# Substitutions in a minibinder against a Bacillales protein

The target was the Protein NO VEIN C-terminal domain-containing protein from Bacillales.

Target sequence: MDKRKKLLITAFYLAKFNEEAVRNLGYAGFREAFNKIGERLDYSPNSVKNRRDDFDPLFGHRAGWHQIELSKSNLEIVDSFDHLSEEALRAIVLDLLDEGSSIEPFSLFNVSKQAPTYTTRGVTGKKAEVFFMDWFAEHYPHDVLVDTRDLGCGYDFEVENSDRVFEVKGLSGDNGGVLFTDKEWTIAAEKQDNYHLVLVKECFSDEPTVEVYSNPHLKFNPKKQITTVINVNWGISSSDLNNKERD

Starting binder sequence: GREEELQRVRALKKQVRDEFFPHVQRIKELAEGENAGEVSDEEWQRLFARKQELAAEFDEYNSQLAALNRQ

Modelled complex:
Amino acid sequence: MDKRKKLLITAFYLAKFNEEAVRNLGYAGFREAFNKIGERLDYSPNSVKNRRDDFDPLFGHRAGWHQIELSKSNLEIVDSFDHLSEEALRAIVLDLLDEGSSIEPFSLFNVSKQAPTYTTRGVTGKKAEVFFMDWFAEHYPHDVLVDTRDLGCGYDFEVENSDRVFEVKGLSGDNGGVLFTDKEWTIAAEKQDNYHLVLVKECFSDEPTVEVYSNPHLKFNPKKQITTVINVNWGISSSDLNNKERD
Amino acid sequence: GREEELQRVRALKKQVRDEFFPHVQRIKELAEGENAGEVSDEEWQRLFARKQELAAEFDEYNSQLAALNRQ
């Protein structure tokens, strides 16, 4: 893995998990984190800090005059790693910093050469869903929105005493594509005009926007995407276990 | 007729949903409670299996509603 990619993955981890990341990597604070990570990856501490700050639009913590829109490289990192737990991402980062990584994560970045636009499901998706619930209550005060996300039914919300259902997709910026699972797209085809795509744009800004598309299956022509997810596991063989001294 | 069947299936779908949410809430409370380790593996399997059954029933009623609405 090249050293810039190691930097971007580490920076994303620091941005997403913030103080927890610093503590769990064993650093006293962010200054030490930037210095030590910079030493290990051969970057200045400022470069480490700046690459972490580049992810600020996703996490909604730093509105300001210089809020940075995410680059394509940063969006690819988010798409590849945002679904991981803190523990899983921490293990990857520790390996990258130690140079002895057994991880071959380049297939995670071997995405389509068509430079696909990604949406994230973690933080962006949750923010979009919360904003939509408030937006819906404001615009349809006589309708009751029912949270169906735990049902795995192909949409996020339905309306009480109605056939209307809603699938919420979030974008951190004003532009980007969205992904439907096979279940979501199948249900969209079945429910037709009753199925609504809700697109919440600029989810982390002070003024998110909501766009609603009824019957998205009729309106849009998505391309099928098949993605291989690389899982990192650490196996201790039975032979290794049997040949080591116990406490 | 069709409208009567729509109302029947909507009611059945609502019944399944109304059982599902308290069931999921019970699972969350048991998992987060101080006595989570006292719940047997067999009881966890039964709780998760019932959750899956309710979700599958909900999907079935959704399919029936979609088919009726297309008529």

All structures were modelled, and all effects on binding were predicted from them rather than measured.

1. Where binder lysine 13 was changed to arginine, predicted affinity was essentially preserved. This first-helix residue kept its salt bridge to target Glu158 and added a hydrogen bond to target Tyr155, perhaps offset by the lost bridge between binder Lys14 and target Glu160. The starting binder remained the template, the best design so far.

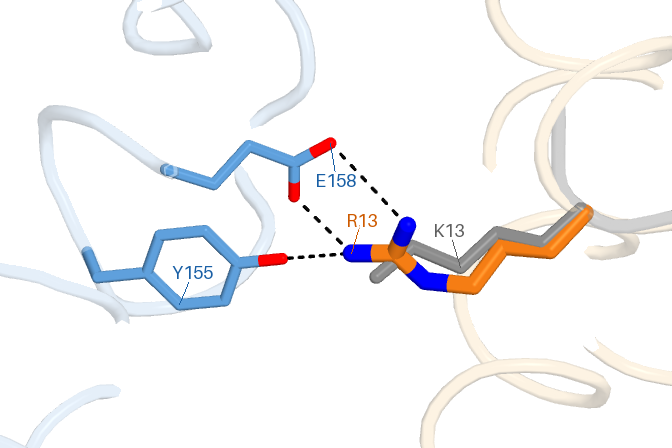
Lysine 13 (gray) to arginine (orange) beside target Tyr155 and Glu158 (blue), with the old binder laid onto the new pose. Here and below, any dashes link polar atoms that lie close in one sampled model; the text follows the consensus of the predictions, so the two can differ.

2. With lysine replacing arginine 17 and asparagine replacing serine 63, computed affinity diminished versus the template. Binder Lys17 still paired with target Glu158 and Glu160 but lost arginine's packing against Val146. Position 63 only grazed the target either way, making position 17 the likelier cause.

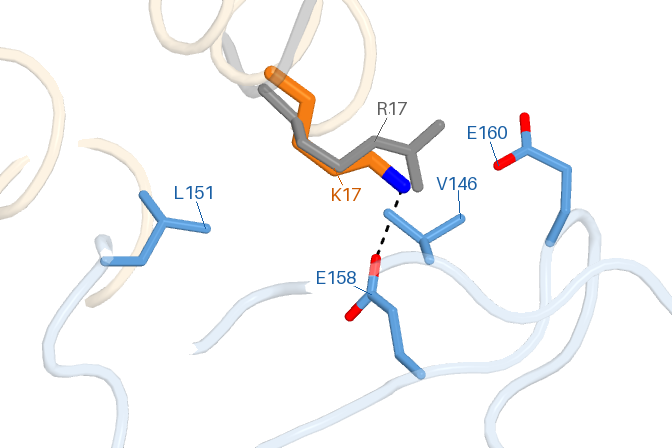
Arginine 17 to lysine, with target Val146, Leu151, Glu158 and Glu160.

3. The variant combining lysine 13 to threonine and lysine 28 to tyrosine was predicted to lose much of its affinity. The lysines had paired with target Glu158 and Asp150, respectively, and neutral replacements cannot form salt bridges. This may explain the loss, although the variant could not be placed reliably.

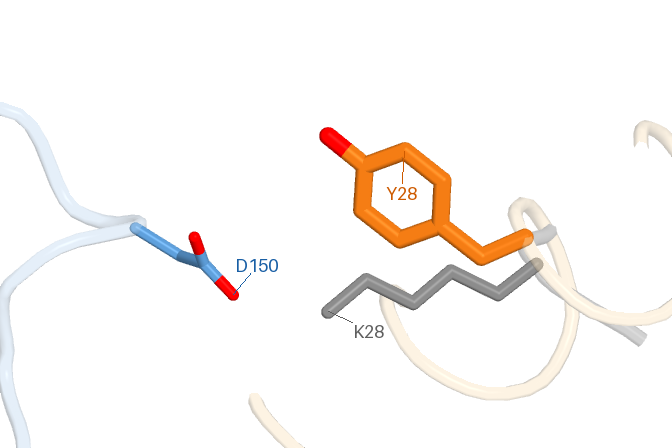
Lysine 28 to tyrosine near target Asp150, laid onto the earlier pose.

4. The design carrying arginine 17 to lysine and asparagine 69 to valine engaged the target far less strongly in the model than the template did. Its binding orientation was uncertain. Valine cannot reproduce asparagine's hydrogen bond to target Asp163, which may have compounded the removal of arginine.

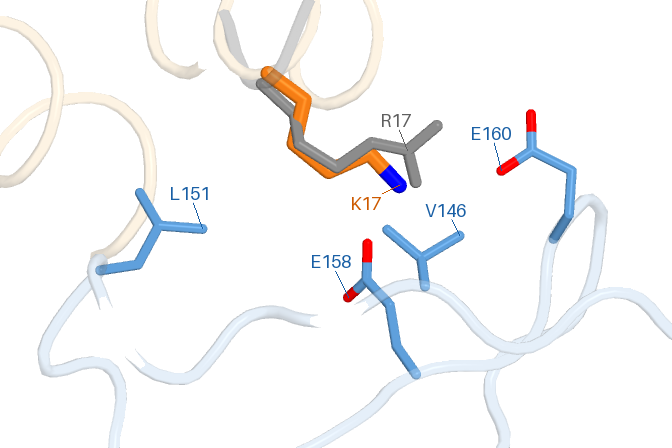
Arginine 17 to lysine, laid onto the earlier pose, with target Val146, Leu151, Glu158 and Glu160.

5. For serine 63 to arginine, the predicted outcome was no appreciable change in affinity. Both side chains merely brushed target Glu190 from the second helix, and the added charge formed no salt bridge. Serine was kept.

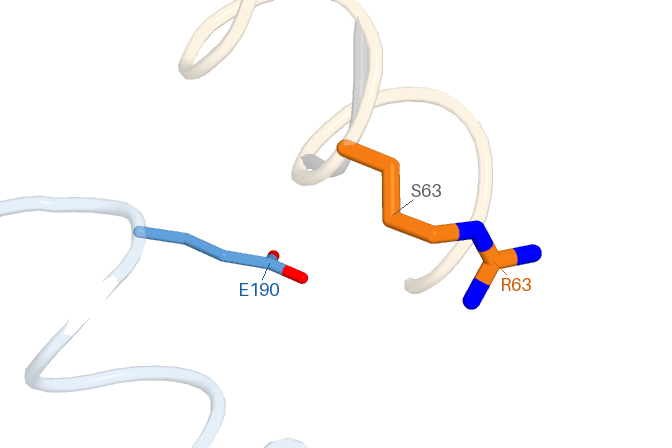
Serine 63 to arginine near target Glu190, superposed on the new pose.

6. Where phenylalanine 58 was changed to tryptophan, predicted affinity fell. The larger ring still lay against target Leu151 and Cys153, reached Thr148 and Glu158, and hydrogen-bonded to Tyr155. However, binder Lys14 and Arg17 each lost a salt bridge and binder Phe21 left target Leu151, suggesting that bulk on the second helix disturbed the first.

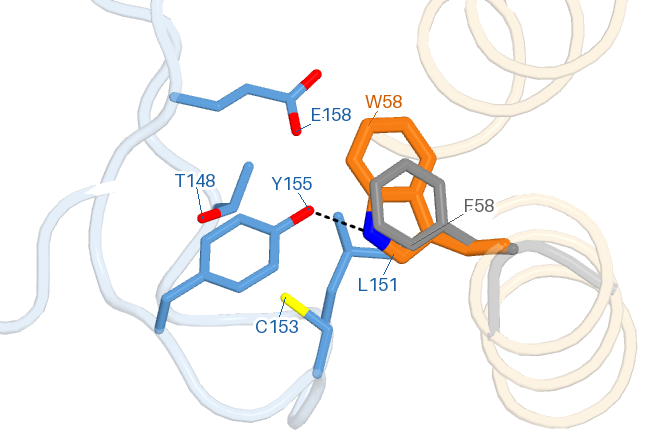
Phenylalanine 58 to tryptophan, with target Thr148, Leu151, Cys153, Tyr155 and Glu158.

7. After phenylalanine 21 to glutamine and asparagine 62 to histidine, computed affinity was greatly diminished versus the template. Binder Gln21 traded packing against target Val146 for a hydrogen bond to the Asp147 backbone. Binder His62 still bonded to target Lys191 but no longer to Tyr155, and binder Arg70 lost its contacts. Neither substitution could be blamed alone.

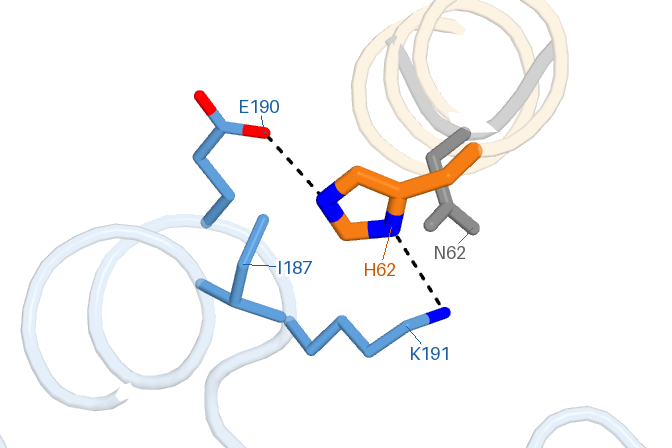
Asparagine 62 to histidine near target Ile187, Glu190 and Lys191, superposed on the new pose.

8. The arginine 70 to glutamate variant was expected to lose affinity. Near the end of the second helix, arginine had hydrogen-bonded to the backbone of target Glu190 and rested against Gln192. Glutamate scarcely reached either, plausibly because it is shorter, cannot donate that bond and shares the charge of Glu190.

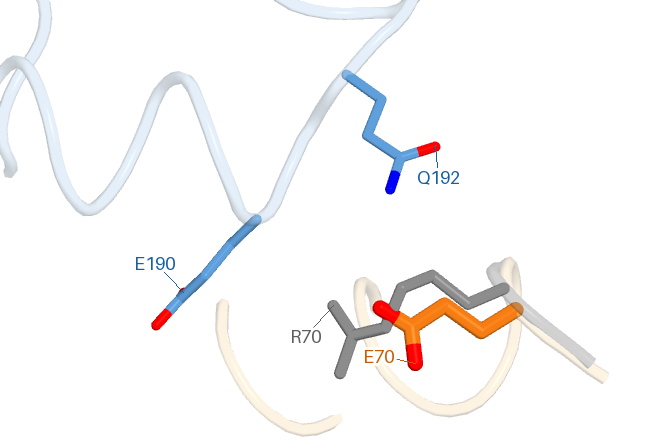
Arginine 70 to glutamate, with target Glu190 and Gln192.

9. The arginine 10 to tyrosine variant engaged the target less strongly in the model than the template did. Tyrosine lay along target Asn161, Ser162 and Asp163 and hydrogen-bonded to the last. These contacts apparently did not repay the lost salt bridge to Asp163 and the reduced packing by binder Phe21 and Arg70.

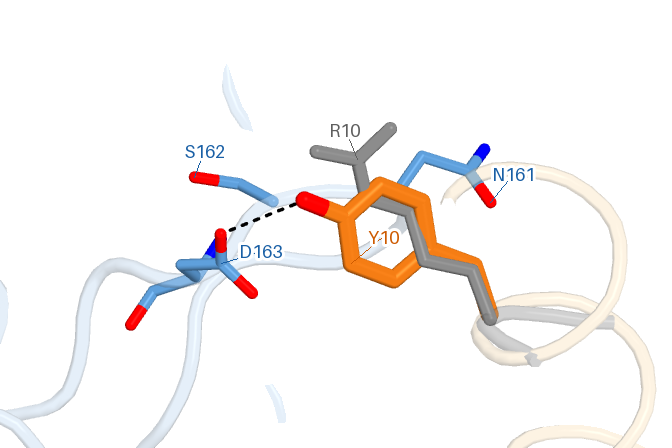
Arginine 10 to tyrosine near target Asn161, Ser162 and Asp163, superposed on the new pose.

10. For phenylalanine 21 to asparagine, the prediction was essentially unchanged affinity. Packing against target Val146 and Leu151 gave way to a hydrogen bond with the Asp147 backbone, while binder Ala66, Asn69 and Arg70 lost contacts. The aromatic ring thus seemed dispensable, although the template stayed the same.

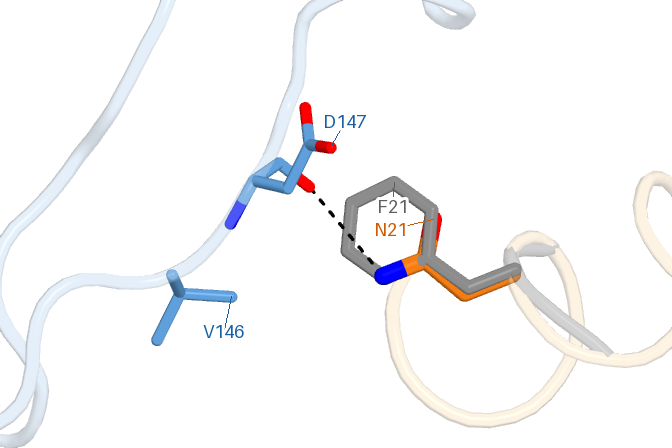
Phenylalanine 21 to asparagine near target Val146 and Asp147, superposed on the new pose.

11. Where alanine 66 was changed to serine, predicted affinity climbed. This second-helix residue stayed against target Glu190 and gained a hydrogen bond to target Lys191. The hydroxyl was probably small enough to add a polar contact without crowding the site. This design became the template.

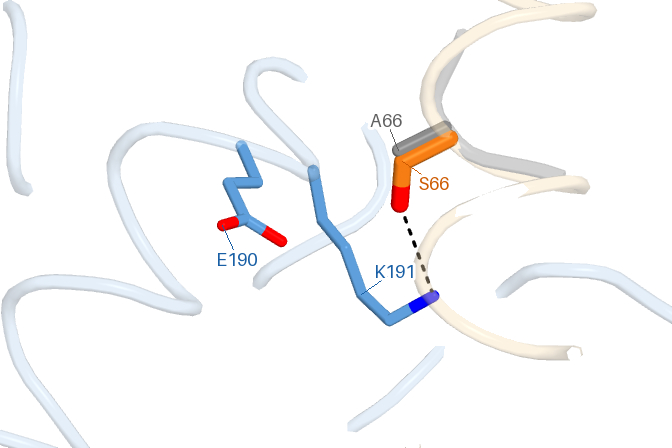
Alanine 66 to serine near target Glu190 and Lys191, superposed on the new pose.

12. With glutamate 32 to threonine and lysine 51 to arginine, computed affinity was retained from the template. Binder Thr32 removed a negative charge near target Asp56, while binder Arg51 exchanged a salt bridge with target Glu19 for a hydrogen bond to the target's Asp150 backbone. The effects may have been small or opposed, and neither substitution was kept.

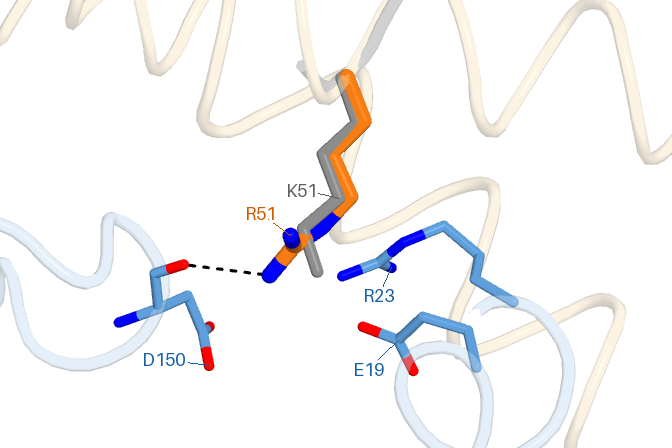
Lysine 51 to arginine, with target Glu19, Arg23 and Asp150.

13. The variant combining phenylalanine 21 to alanine and leucine 65 to isoleucine was predicted to gain affinity. Binder Ala21 gave up the ring's contacts with target Val146, Asp147 and Leu151, and position 65 still only skimmed target Asp163. The binder shifted, bringing its Phe58 against target Tyr155. This reseating may explain the gain, but neither substitution was isolated. Both joined Ser66 in the template.

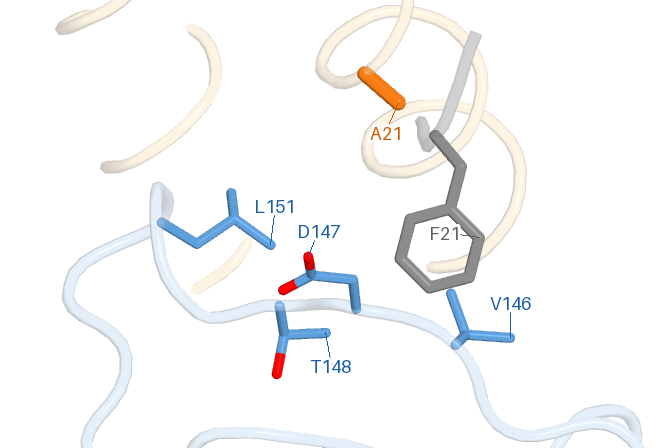
Phenylalanine 21 to alanine, with target Val146, Asp147, Thr148 and Leu151.

14. The design carrying lysine 13 to arginine and alanine 21 to histidine was predicted to engage the target less strongly than the template did. Binder Arg13 added a hydrogen bond to target Tyr155, while binder His21 found no stable partner. The pose moved, and binder Lys14, Phe58 and Ser66 lost their respective contacts with target Glu160, Tyr155 and Glu190.

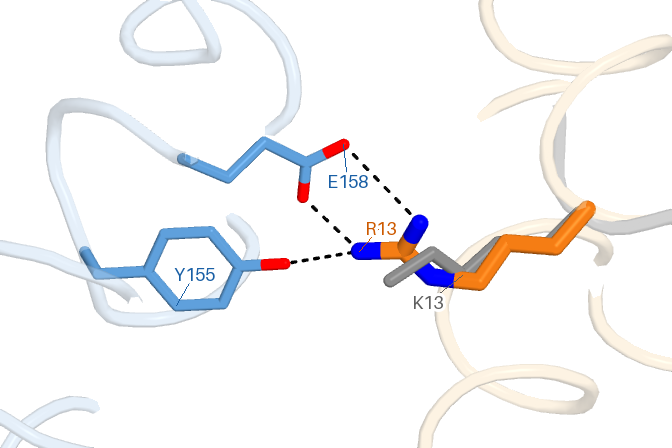
Lysine 13 to arginine near target Tyr155 and Glu158, superposed on the new pose.

15. For arginine 17 to histidine with phenylalanine 20 to tryptophan, the predicted outcome was a large loss of affinity. Histidine, shorter and mostly neutral, still touched target Val146 but lost the salt bridges to Glu158 and Glu160. Binder Trp20 kept target Leu151 and exchanged Asp150 for Cys153, and in the shifted pose binder Phe58 left target Leu151. Lost charge and added bulk may both have contributed.

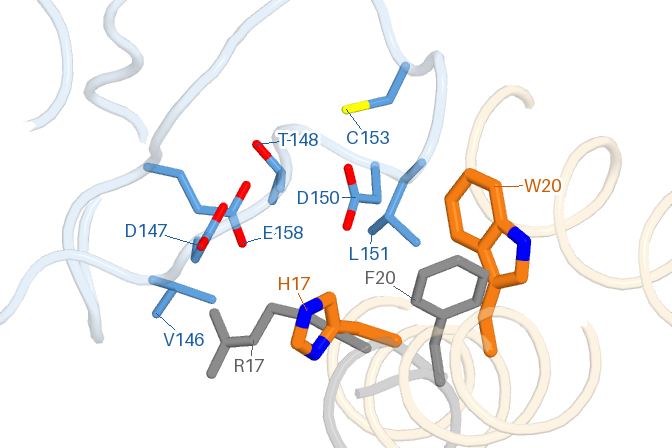
Arginine 17 to histidine and phenylalanine 20 to tryptophan, with target residues including Val146, Asp150, Leu151, Cys153 and Glu158.

16. Where glutamate 19 was changed to valine and serine 63 to arginine, predicted affinity was about preserved. Binder position 19 had no lasting target contact before or after, and position 63 remained at the edge of target Glu190. Some contacts changed elsewhere without evident net effect, and the template was kept.

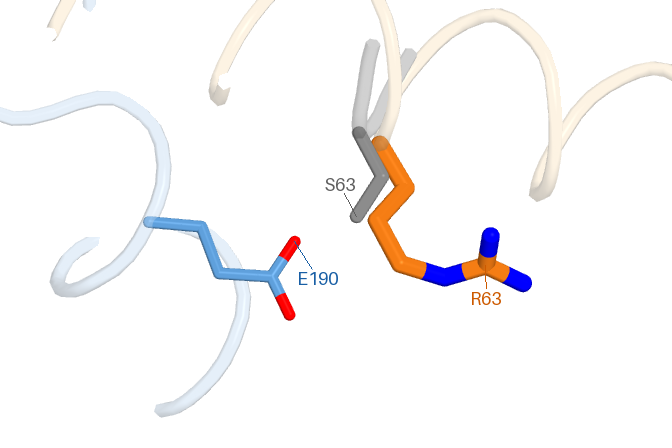
Serine 63 to arginine, with target Glu190.

17. With lysine 13 to arginine alone, computed affinity diminished versus the template. Arginine again bonded to target Tyr155 and Glu158, but the binder moved, and its Phe58, Ser66 and Asn69 lost their respective contacts with target Tyr155, Glu190 and Asp163. Because this substitution had been neutral in design 1, its cost apparently depended on the template's newer pose.

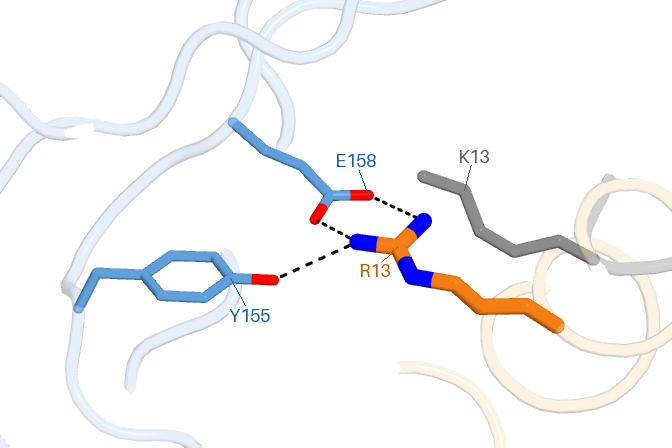
Lysine 13 to arginine, with target Tyr155 and Glu158.

18. The variant combining alanine 21 to histidine and proline 22 to alanine was expected to keep roughly the template's affinity. Binder His21 hydrogen-bonded to the backbone of target Asp147, perhaps balancing the contacts with target Asp150 lost by binder Val24 and Lys28. Position 22 had no steady partner either way. Neither substitution was adopted.

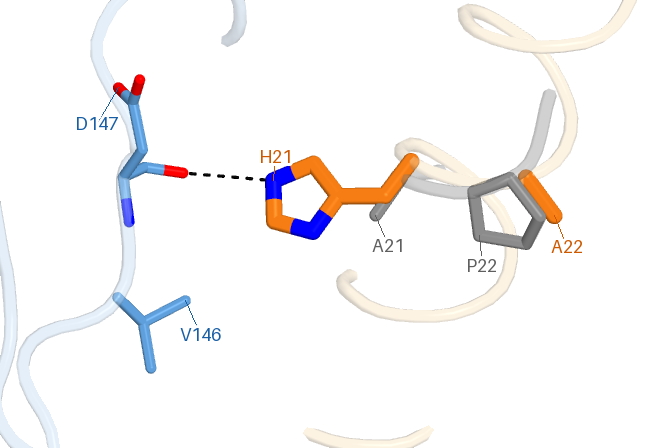
Alanine 21 to histidine and proline 22 to alanine, with target Val146 and Asp147.

The best overall was design 13, predicted to bind far more strongly than the starting binder. It carried phenylalanine 21 to alanine, leucine 65 to isoleucine and alanine 66 to serine.

Final binder sequence: GREEELQRVRALKKQVRDEFAPHVQRIKELAEGENAGEVSDEEWQRLFARKQELAAEFDEYNSQISALNRQ

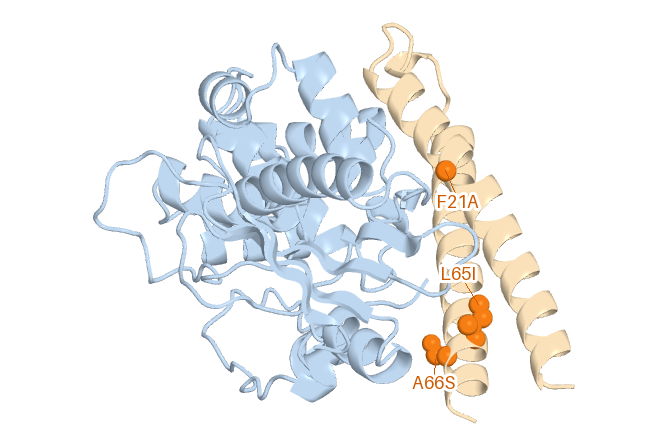
The final complex, with the target in pale blue, the binder in pale orange and the side chains that differ from the start as orange spheres.

The predictions favored positive charges along the binder's first helix, facing the target's acidic residues: Arg10 against Asp163, Lys13 against Glu158, Lys14 against Glu160, Arg17 against both glutamates, and Lys28 against Asp150. Binder Phe20 and Phe58 supplied aromatic packing around target Leu151. The final model also set binder Trp44 and Phe48 against the target between Glu39 and Pro45, although neither was varied.

On the second helix, the favored design placed hydrogen-bond donors at binder Asn62, Ser66, Asn69 and Arg70, facing target Tyr155, Lys191, Asp163 and the Glu190 backbone, and paired binder Asp59 with target Lys183. Binder position 21 needed no aromatic ring and did best as alanine in combination with Ile65, while positions 19 and 63 appeared tolerant. The predictions argued against removing the first helix's interfacial positive charges, reversing the charge at position 70, enlarging Phe58 or, in the final template, placing arginine at position 13. A larger side chain that gained contacts of its own often cost the binder others elsewhere.